# Sequence edits to a minibinder against 7-carboxy-7-deazaguanine synthase

The target is 7-carboxy-7-deazaguanine synthase from Bacillota.

Target sequence: MPVAYLQEIFSSVQGEGPYVGCRQVFIRFAGCNWCCAYCDTPTEPQPATCVVEKSPGYRDFVNLANPMTPGQVAEIIRQYYNLSWHHSVSLTGGEPLLHTEYIKDLIKHLPSTRRGIFLETNGTLPDRLTEVITGIDIISMDVKLSSATGTPTPWDLHRHFIKVARQRELYVKIVVTAETKVEELQKAGELLQELAPQAVLVLQPVTPNCGVIAPPVSRVLYLQEQALKIIKNVRIIPQTHLMMGQL

Starting binder sequence: GVNLYYYSPDSPYYLYYLIYMASLIAARLRRRRRRRRRRRSSGSSRDALVLEFLYKYGDRLMDMEYEELLAFIKKHGLSPEDFYDFLRRQ

The two are predicted to dock like this:
């Protein structure tokens, strides 16, 4: 029986990407393969407890023991939420694809939603995606640019990931900053035009944090124009969580 | 502390992951001059070659197909094992 360490479970609105405003149950996995940039500031990959918000928006959190089984998670969701009118269940985290055996079993236990299973991923585990792709309905793929992180973007890994992910509804989300280079967006656009030309490319202006500077509106619009010369579906969608005081 | 087993060692994705992790370390060392000097004095000459290579070519490596990447590192006197060993010493 598979188990996983989970950070939190809650029902709320999606605040990023083209599904902003859709009602989801979020299951946040612990652990990440690519966010190992955390070597300077490591996050806990095996938290002792999972934080669950019982009543959406009331901040009535309870701490449940980790690790958890898929059956335990499904029962929590049935007890506290009604999935039948939720848009989807969002598998997020860290990197959910580190937990493919768990995810396969979890999907079998979950009640139906309107659109099924929504995967938020860093797009670096194409073989792991292959293991679970038939159970996934919508894929939100984050691409982190070198200008934002100071480390190389793994374009060839992303290429192979998109080849698998395009079997389902896929969109790519890129946080843009004052340092974002046109060439980086051109690479992302060319990759999507080649492999998934109907996919939406989302440009998300950074929410200022830890010295990262938000790009001016003129720069964000310019970046969008450059991407639109390559791929048809480019949207600027800011993060909405802070405006609502959400998690 | 680096987990090197998210990818099969037989997978072409393993080399990309090794280079990614090494690039992360290299970027951190570049920002920390005292640690950069300490690394040169305490590390192997192979580690110095890895760092110099990543400083010069790092942004280009992840665009290459696997066979191209493998040939490119060989051309510069390196092997996948050099990146693995570099990471293990961190």

Every structure and binding outcome described here is computed rather than measured.

## Round 1: L24I + R28L

L24I + R28L, in the binder's first helix, leaves the ranking essentially unchanged. Neither this variant nor the starting design can be placed reliably on the target, so there are no contacts to compare. The starting design remains the incumbent.

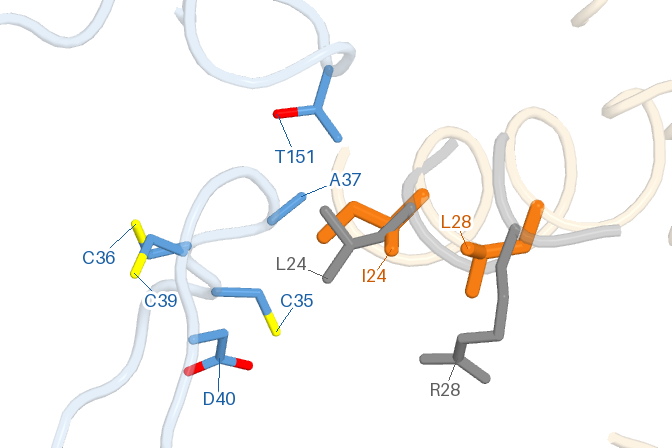
L24I + R28L near target Cys35, Ala37, Asp40 and Thr151, with old side chains gray, new ones orange and target residues blue. Dashes in these pictures mark polar contacts in a single prediction; some don't hold up in repeat predictions, and the text doesn't count them.

## Round 2: M62Y

M62Y is predicted to diminish binding and is dropped. It exchanges a flexible side chain in the second helix for a bulky ring, but without a dependable pose the cause is unclear.

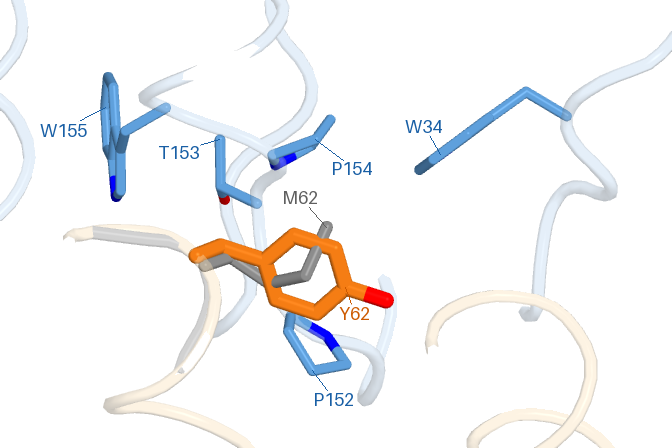
M62Y with target Trp34 and Pro152 through Trp155.

## Round 3: Y17R

Y17R ranks lower than the incumbent and is discarded. A positive charge replaces an aromatic ring in the first helix, and the binder's placement stays uncertain.

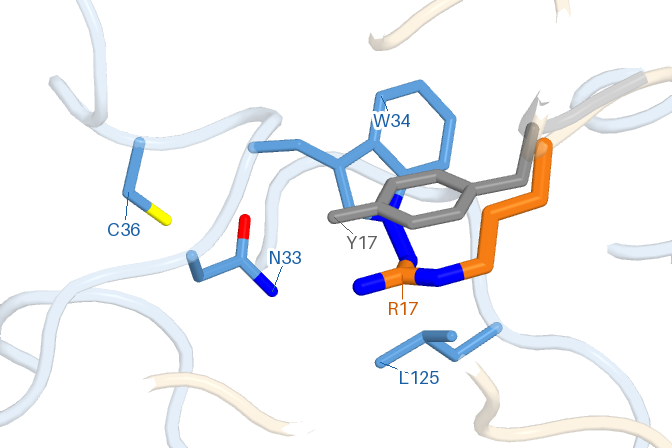
Y17R with target Asn33, Trp34, Cys36 and Leu125.

## Round 4: E65Y

With E65Y, predicted affinity decreases. The edit removes a negative charge from a binder loop, but no reliable contacts exist to explain the result. The incumbent stays.

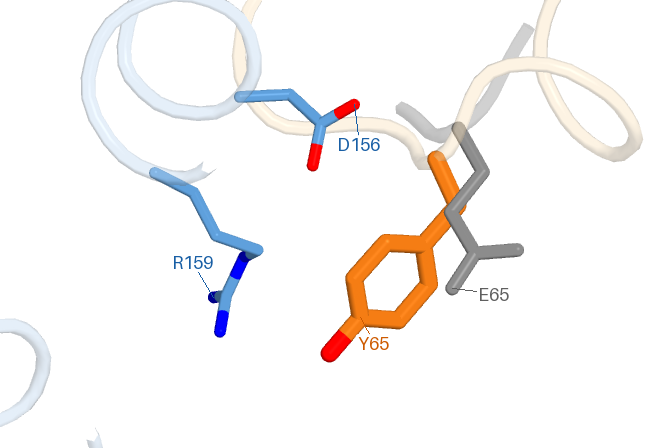
E65Y beside target Asp156 and Arg159.

## Round 5: L24V

L24V is predicted to boost binding greatly, and the variant becomes the incumbent. The binder now adopts a well-defined pose, with its Val24, in the first helix, resting against target Cys35, Ala37 and Thr151.

Valine is one carbon smaller than leucine, which may let the helix sit closer to these small target residues. The lack of a gain with isoleucine in round 1 fits a size limit, although a second edit clouds that comparison.

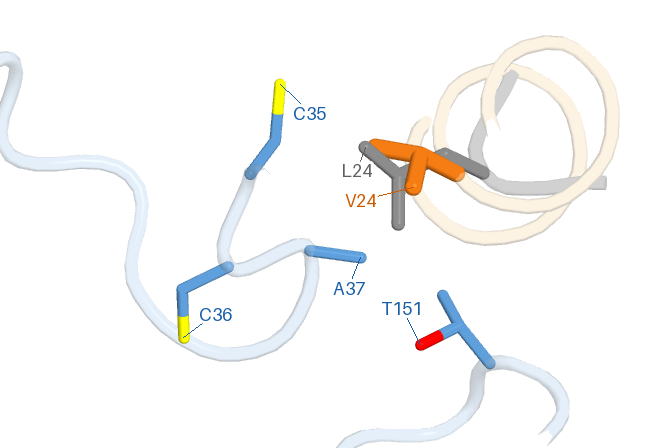
L24V among target Cys35, Cys36, Ala37 and Thr151.

## Round 6: Y6E + D59E

Y6E + D59E is computed to be unfavorable and is not kept. The binder's loop residue Tyr6 lies against target Asn33 and Leu98, whereas Glu6 makes only a backbone hydrogen bond to target Arg128. In the second helix, binder Glu59 meets target Pro152 more fully than Asp59 does.

The pose also shifts, and binder Tyr7 loses contacts with target Thr124 and Leu125. Removing the neighboring ring may unseat the loop, but the two edits cannot be separated.

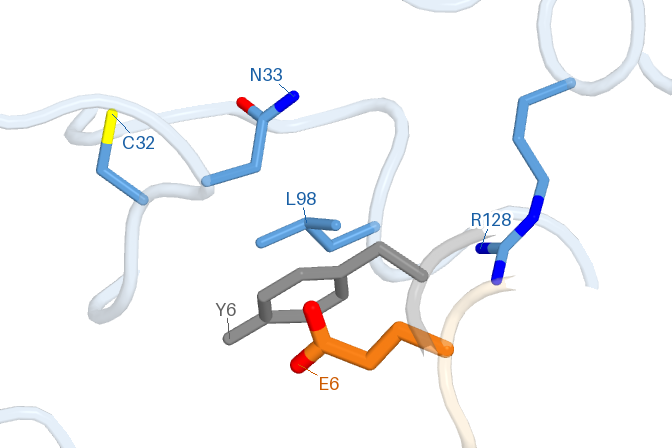
Y6E with target Cys32, Asn33, Leu98 and Arg128.

## Round 7: R31Y

R31Y is computed to be neutral, so the incumbent stands. Binder Arg31, in the first helix, forms a salt bridge with target Asp40, hydrogen-bonds to the backbone of target Ala37 and leans on the adjacent Tyr38. Tyrosine makes no lasting contact, and binder Arg28 also loses its hydrogen bond to the backbone of target Cys36. These interactions seem to add little net benefit, perhaps because water competes for the polar groups.

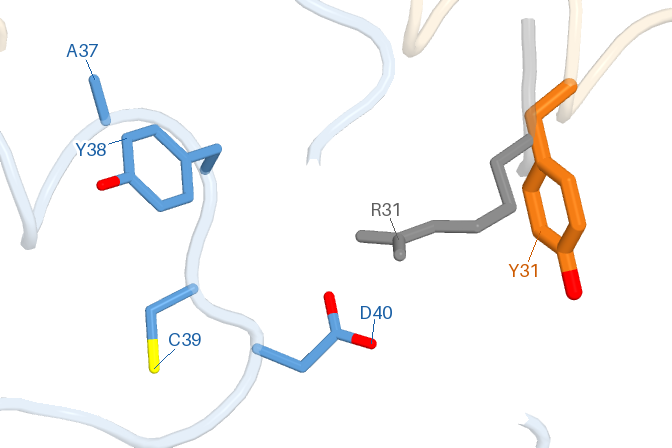
R31Y beside target Ala37, Tyr38, Cys39 and Asp40.

## Round 8: D59S + M62A

With D59S + M62A, predicted affinity decreases sharply, and the variant, which has no reliable pose, is rejected. Both positions lie in the second helix. Binder Asp59 only grazes target Pro152, whereas binder Met62 lies across target Pro152 and Pro154 and forms backbone-to-backbone hydrogen bonds with target Trp155 and Asp156.

Alanine could still make those bonds but offers the proline rings little nonpolar surface. Losing the methionine is therefore the likelier cause, though it is not tested alone.

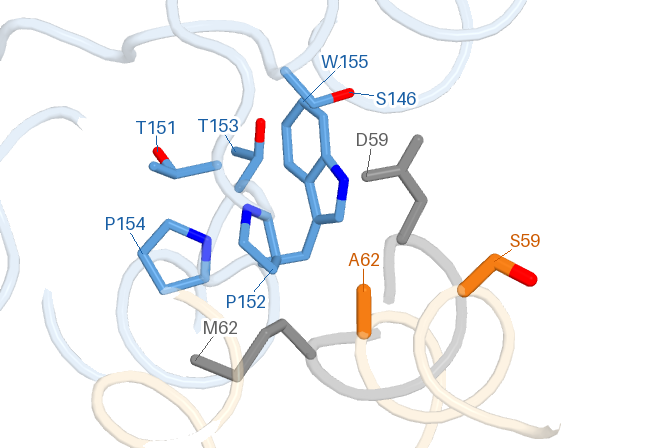
D59S + M62A with target Ser146 and Thr151 through Trp155.

## Round 9: Y16K + S23M

Y16K + S23M, in the first helix, ranks lower and is set aside. Binder Tyr16 touches target Asp156 and Leu157 and hydrogen-bonds to the aspartate. Lys16 turns that bond into a salt bridge and keeps the leucine contact. Binder position 23 meets target Pro152 as either serine or methionine.

Elsewhere, binder Tyr17 gains contacts with target Leu125 and Asp127. Binder Tyr7 settles against target Asn33 but loses its hydrogen bond there, along with contacts to target Thr124. A new salt bridge thus does not guarantee a net gain.

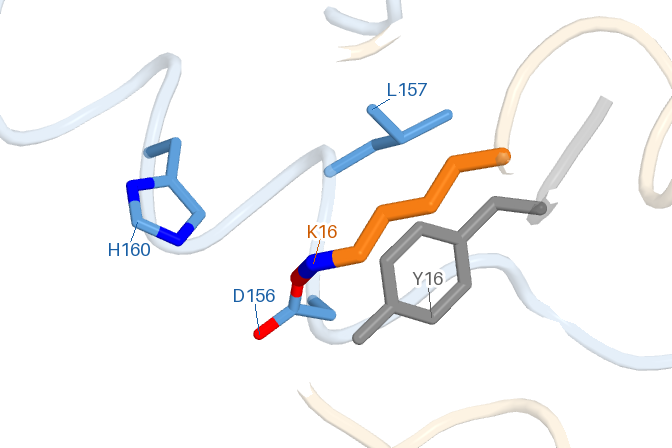
Y16K with target Asp156, Leu157 and His160.

## Round 10: Y7R + M64F

Computed binding goes down steeply with Y7R + M64F. The pose becomes uncertain, and neither loop edit is kept. Binder Tyr7 hydrogen-bonds to target Asn33 and Thr124 and nestles against target Trp34 and Leu125, while binder Met64 merely brushes target Asp156. Arginine probably cannot replace a ring and hydroxyl in this partly nonpolar site, although M64F may contribute.

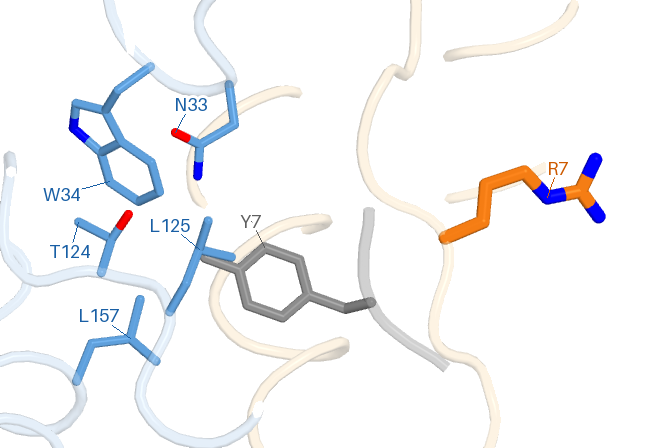
Y7R among target Asn33, Trp34, Thr124, Leu125 and Leu157.

## Round 11: S11L + M64L

S11L + M64L ranks far lower and is dropped. The binder's loop residues Ser11 and Met64 make only marginal contact with target Asp127 and Asp156, respectively, so the contacts do not explain why the variant lacks a defined pose. Leucine may be poorly suited next to target Asp127, or binder Met64, also replaced in round 10, may support the binder's own structure.

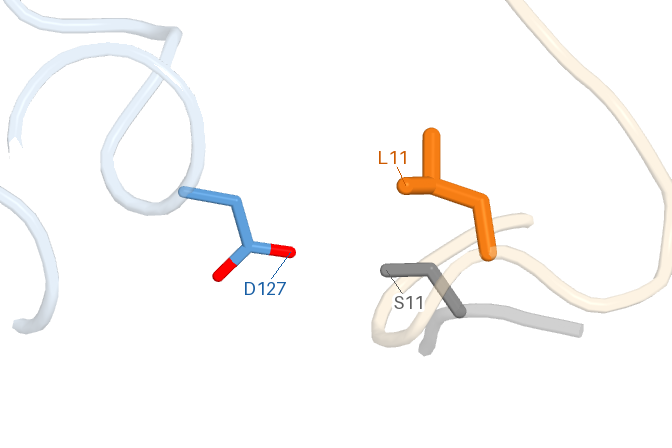
S11L near target Asp127, with the variant overlaid on the incumbent's pose.

## Round 12: Y16R + R28P

Y16R + R28P is predicted to diminish binding severely, leaving no trustworthy pose, and the incumbent stays. Binder Tyr16 contacts target Asp156 and Leu157, while binder Arg28 touches target Ala37 and hydrogen-bonds to the backbone of target Cys36. Proline cannot donate that bond and tends to break helices, so it may distort the first helix near binder Val24. An effect of Y16R cannot be excluded.

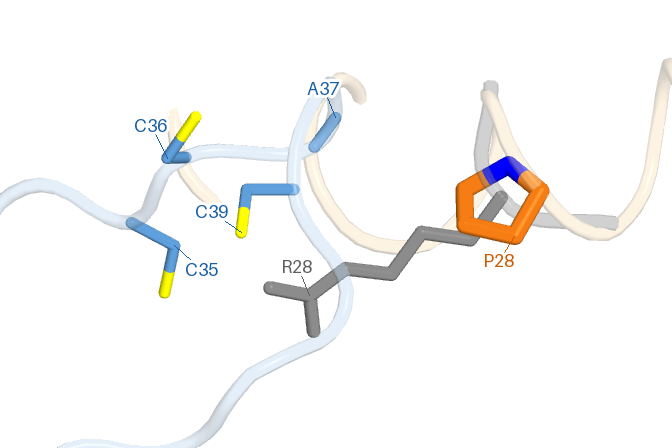
R28P near target Cys35, Cys36, Ala37 and Cys39, with the variant overlaid on the incumbent's pose.

## Round 13: Y16S

With Y16S, predicted affinity increases, and the edit is carried forward. Binder Ser16 keeps the contact with target Leu157 but gives up those with target Asp156. Binder Tyr17 now lies against target Leu125 and Pro126, and trades a hydrogen bond to the backbone of target Asn33 for one to target Asp127. Binder Tyr7 loses contacts with target Thr124.

A small side chain may give the adjacent tyrosine room to settle. Similar gains for that tyrosine accompany a lower rank in round 9, however, so they are at most a partial explanation.

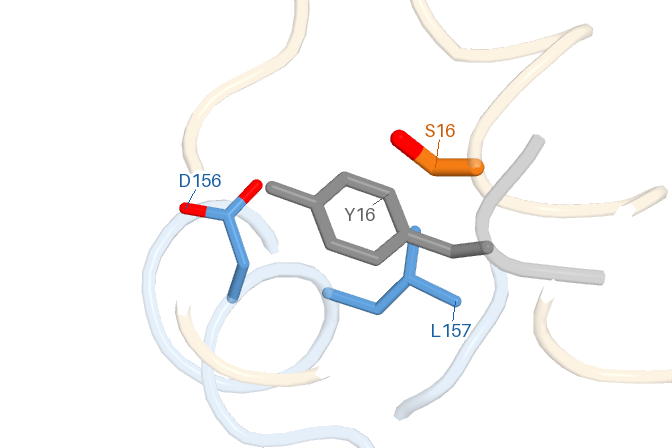
Y16S beside target Asp156 and Leu157.

## Round 14: Y5S + Y20F

Y5S + Y20F is computed to be favorable and yields a new incumbent. Binder loop position 5 has no persistent target contact before or after. In the first helix, binder Phe20 lacks the tyrosine's hydrogen bond to target Trp34, but still fits against target Trp34, Pro154 and Leu157 and adds Thr124. Binder Met21 reaches target Asn33, and binder Val24 and Ile25 gain contact with target Ala37.

This largely nonpolar patch may prefer a ring without a hydroxyl, though Y5S could share the credit.

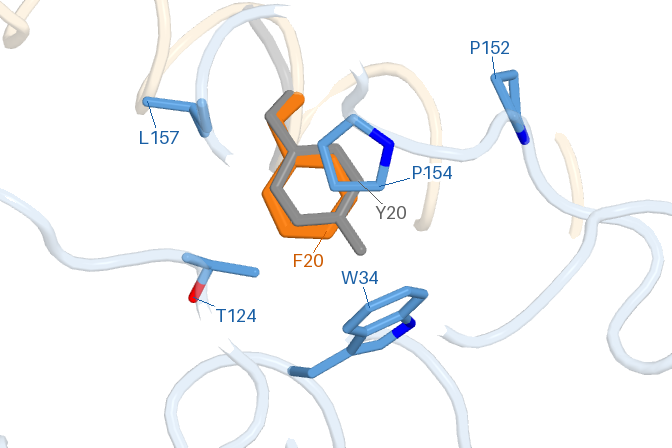
Y20F among target Trp34, Thr124, Pro152, Pro154 and Leu157.

## Round 15: F20I

Computed binding goes down with F20I, so phenylalanine is retained. Binder Ile20 still touches target Trp34, Pro154 and Leu157 but not Thr124. Along the same helix, binder Met21, Ile25 and Arg31 lose contacts with target Asn33, Ala37 and Tyr38, respectively. Hydrophobicity alone appears insufficient, and a broad, flat ring may seat the helix better than a branched chain.

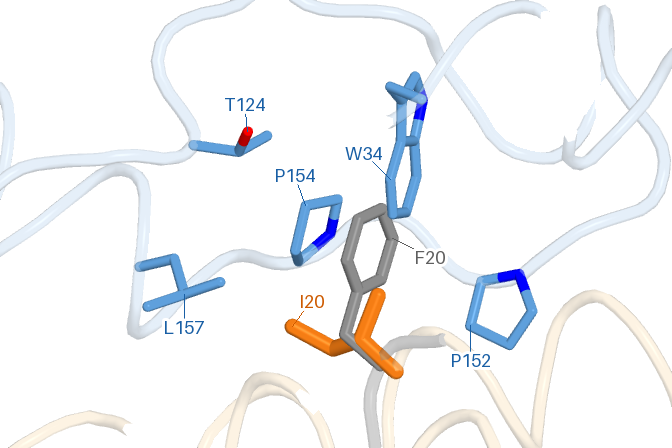
F20I among target Trp34, Thr124, Pro152, Pro154 and Leu157.

## Round 16: I25V + Y66S

I25V + Y66S ranks higher, and both edits are adopted. Binder Val25, in the first helix, preserves the contact with target Ala37. In the third helix, binder Ser66 skims target Asp156, where the tyrosine has no stable contact.

Binder Met21 gains contacts with target Trp34 and Ala37, and binder Arg28 moves a hydrogen bond from the backbone of target Cys39 to that of Cys36. Binder Phe20 parts from target Thr124, suggesting that this contact is dispensable. Reduced bulk may allow a closer fit, but neither edit is isolated.

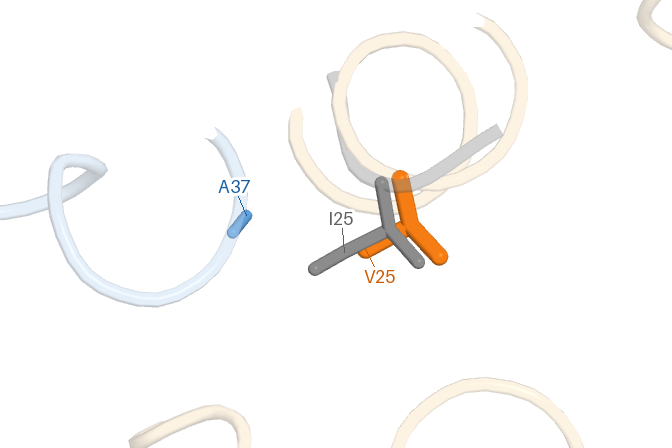
I25V beside target Ala37.

## The resulting design and what the predictions favor

The best design carries Y5S + Y16S + Y20F + L24V + I25V + Y66S. It ranks far higher than the start and has a confidently predicted interface.

Final binder sequence: GVNLSYYSPDSPYYLSYLIFMASVVAARLRRRRRRRRRRRSSGSSRDALVLEFLYKYGDRLMDMESEELLAFIKKHGLSPEDFYDFLRRQ

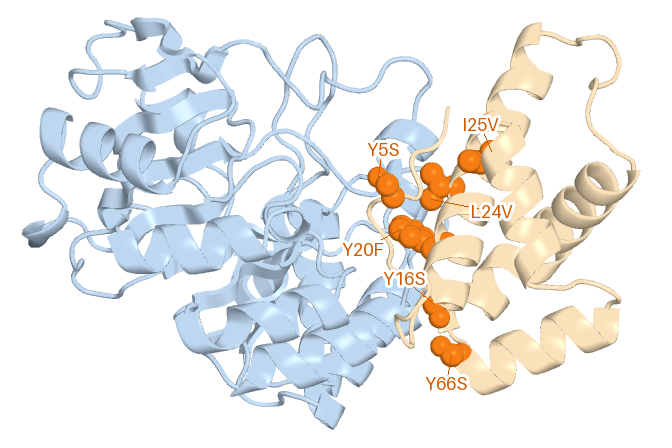
The final complex, with the target pale blue, the binder pale orange and side chains that differ from the start as orange spheres.

The predictions favor a first helix with compact nonpolar side chains facing target Ala37, above all valine at binder position 24. They also favor phenylalanine at binder position 20, against target Trp34, Pro154 and Leu157, and a small serine at binder position 16.

Around this core, binder Tyr6 and Tyr7 cover target Asn33, and binder Tyr13 and Tyr17 meet target Asp127 and Leu157. Binder Met62 spans target Pro152 and Pro154 while pairing with the nearby backbone. Binder Arg28 and Arg32 form salt bridges with target Asp40, as binder Asp63 does with target Lys187, but their value is not tested separately.

The predictions argue against leucine at binder position 24 and isoleucine at 20. With less certainty, because the edits come in pairs, they disfavor charges at binder positions 6, 7 and 16, proline within the first helix, and replacement of binder Met62 or Met64. Overall, they favor a close fit of nonpolar and aromatic side chains over additional hydrogen bonds or salt bridges.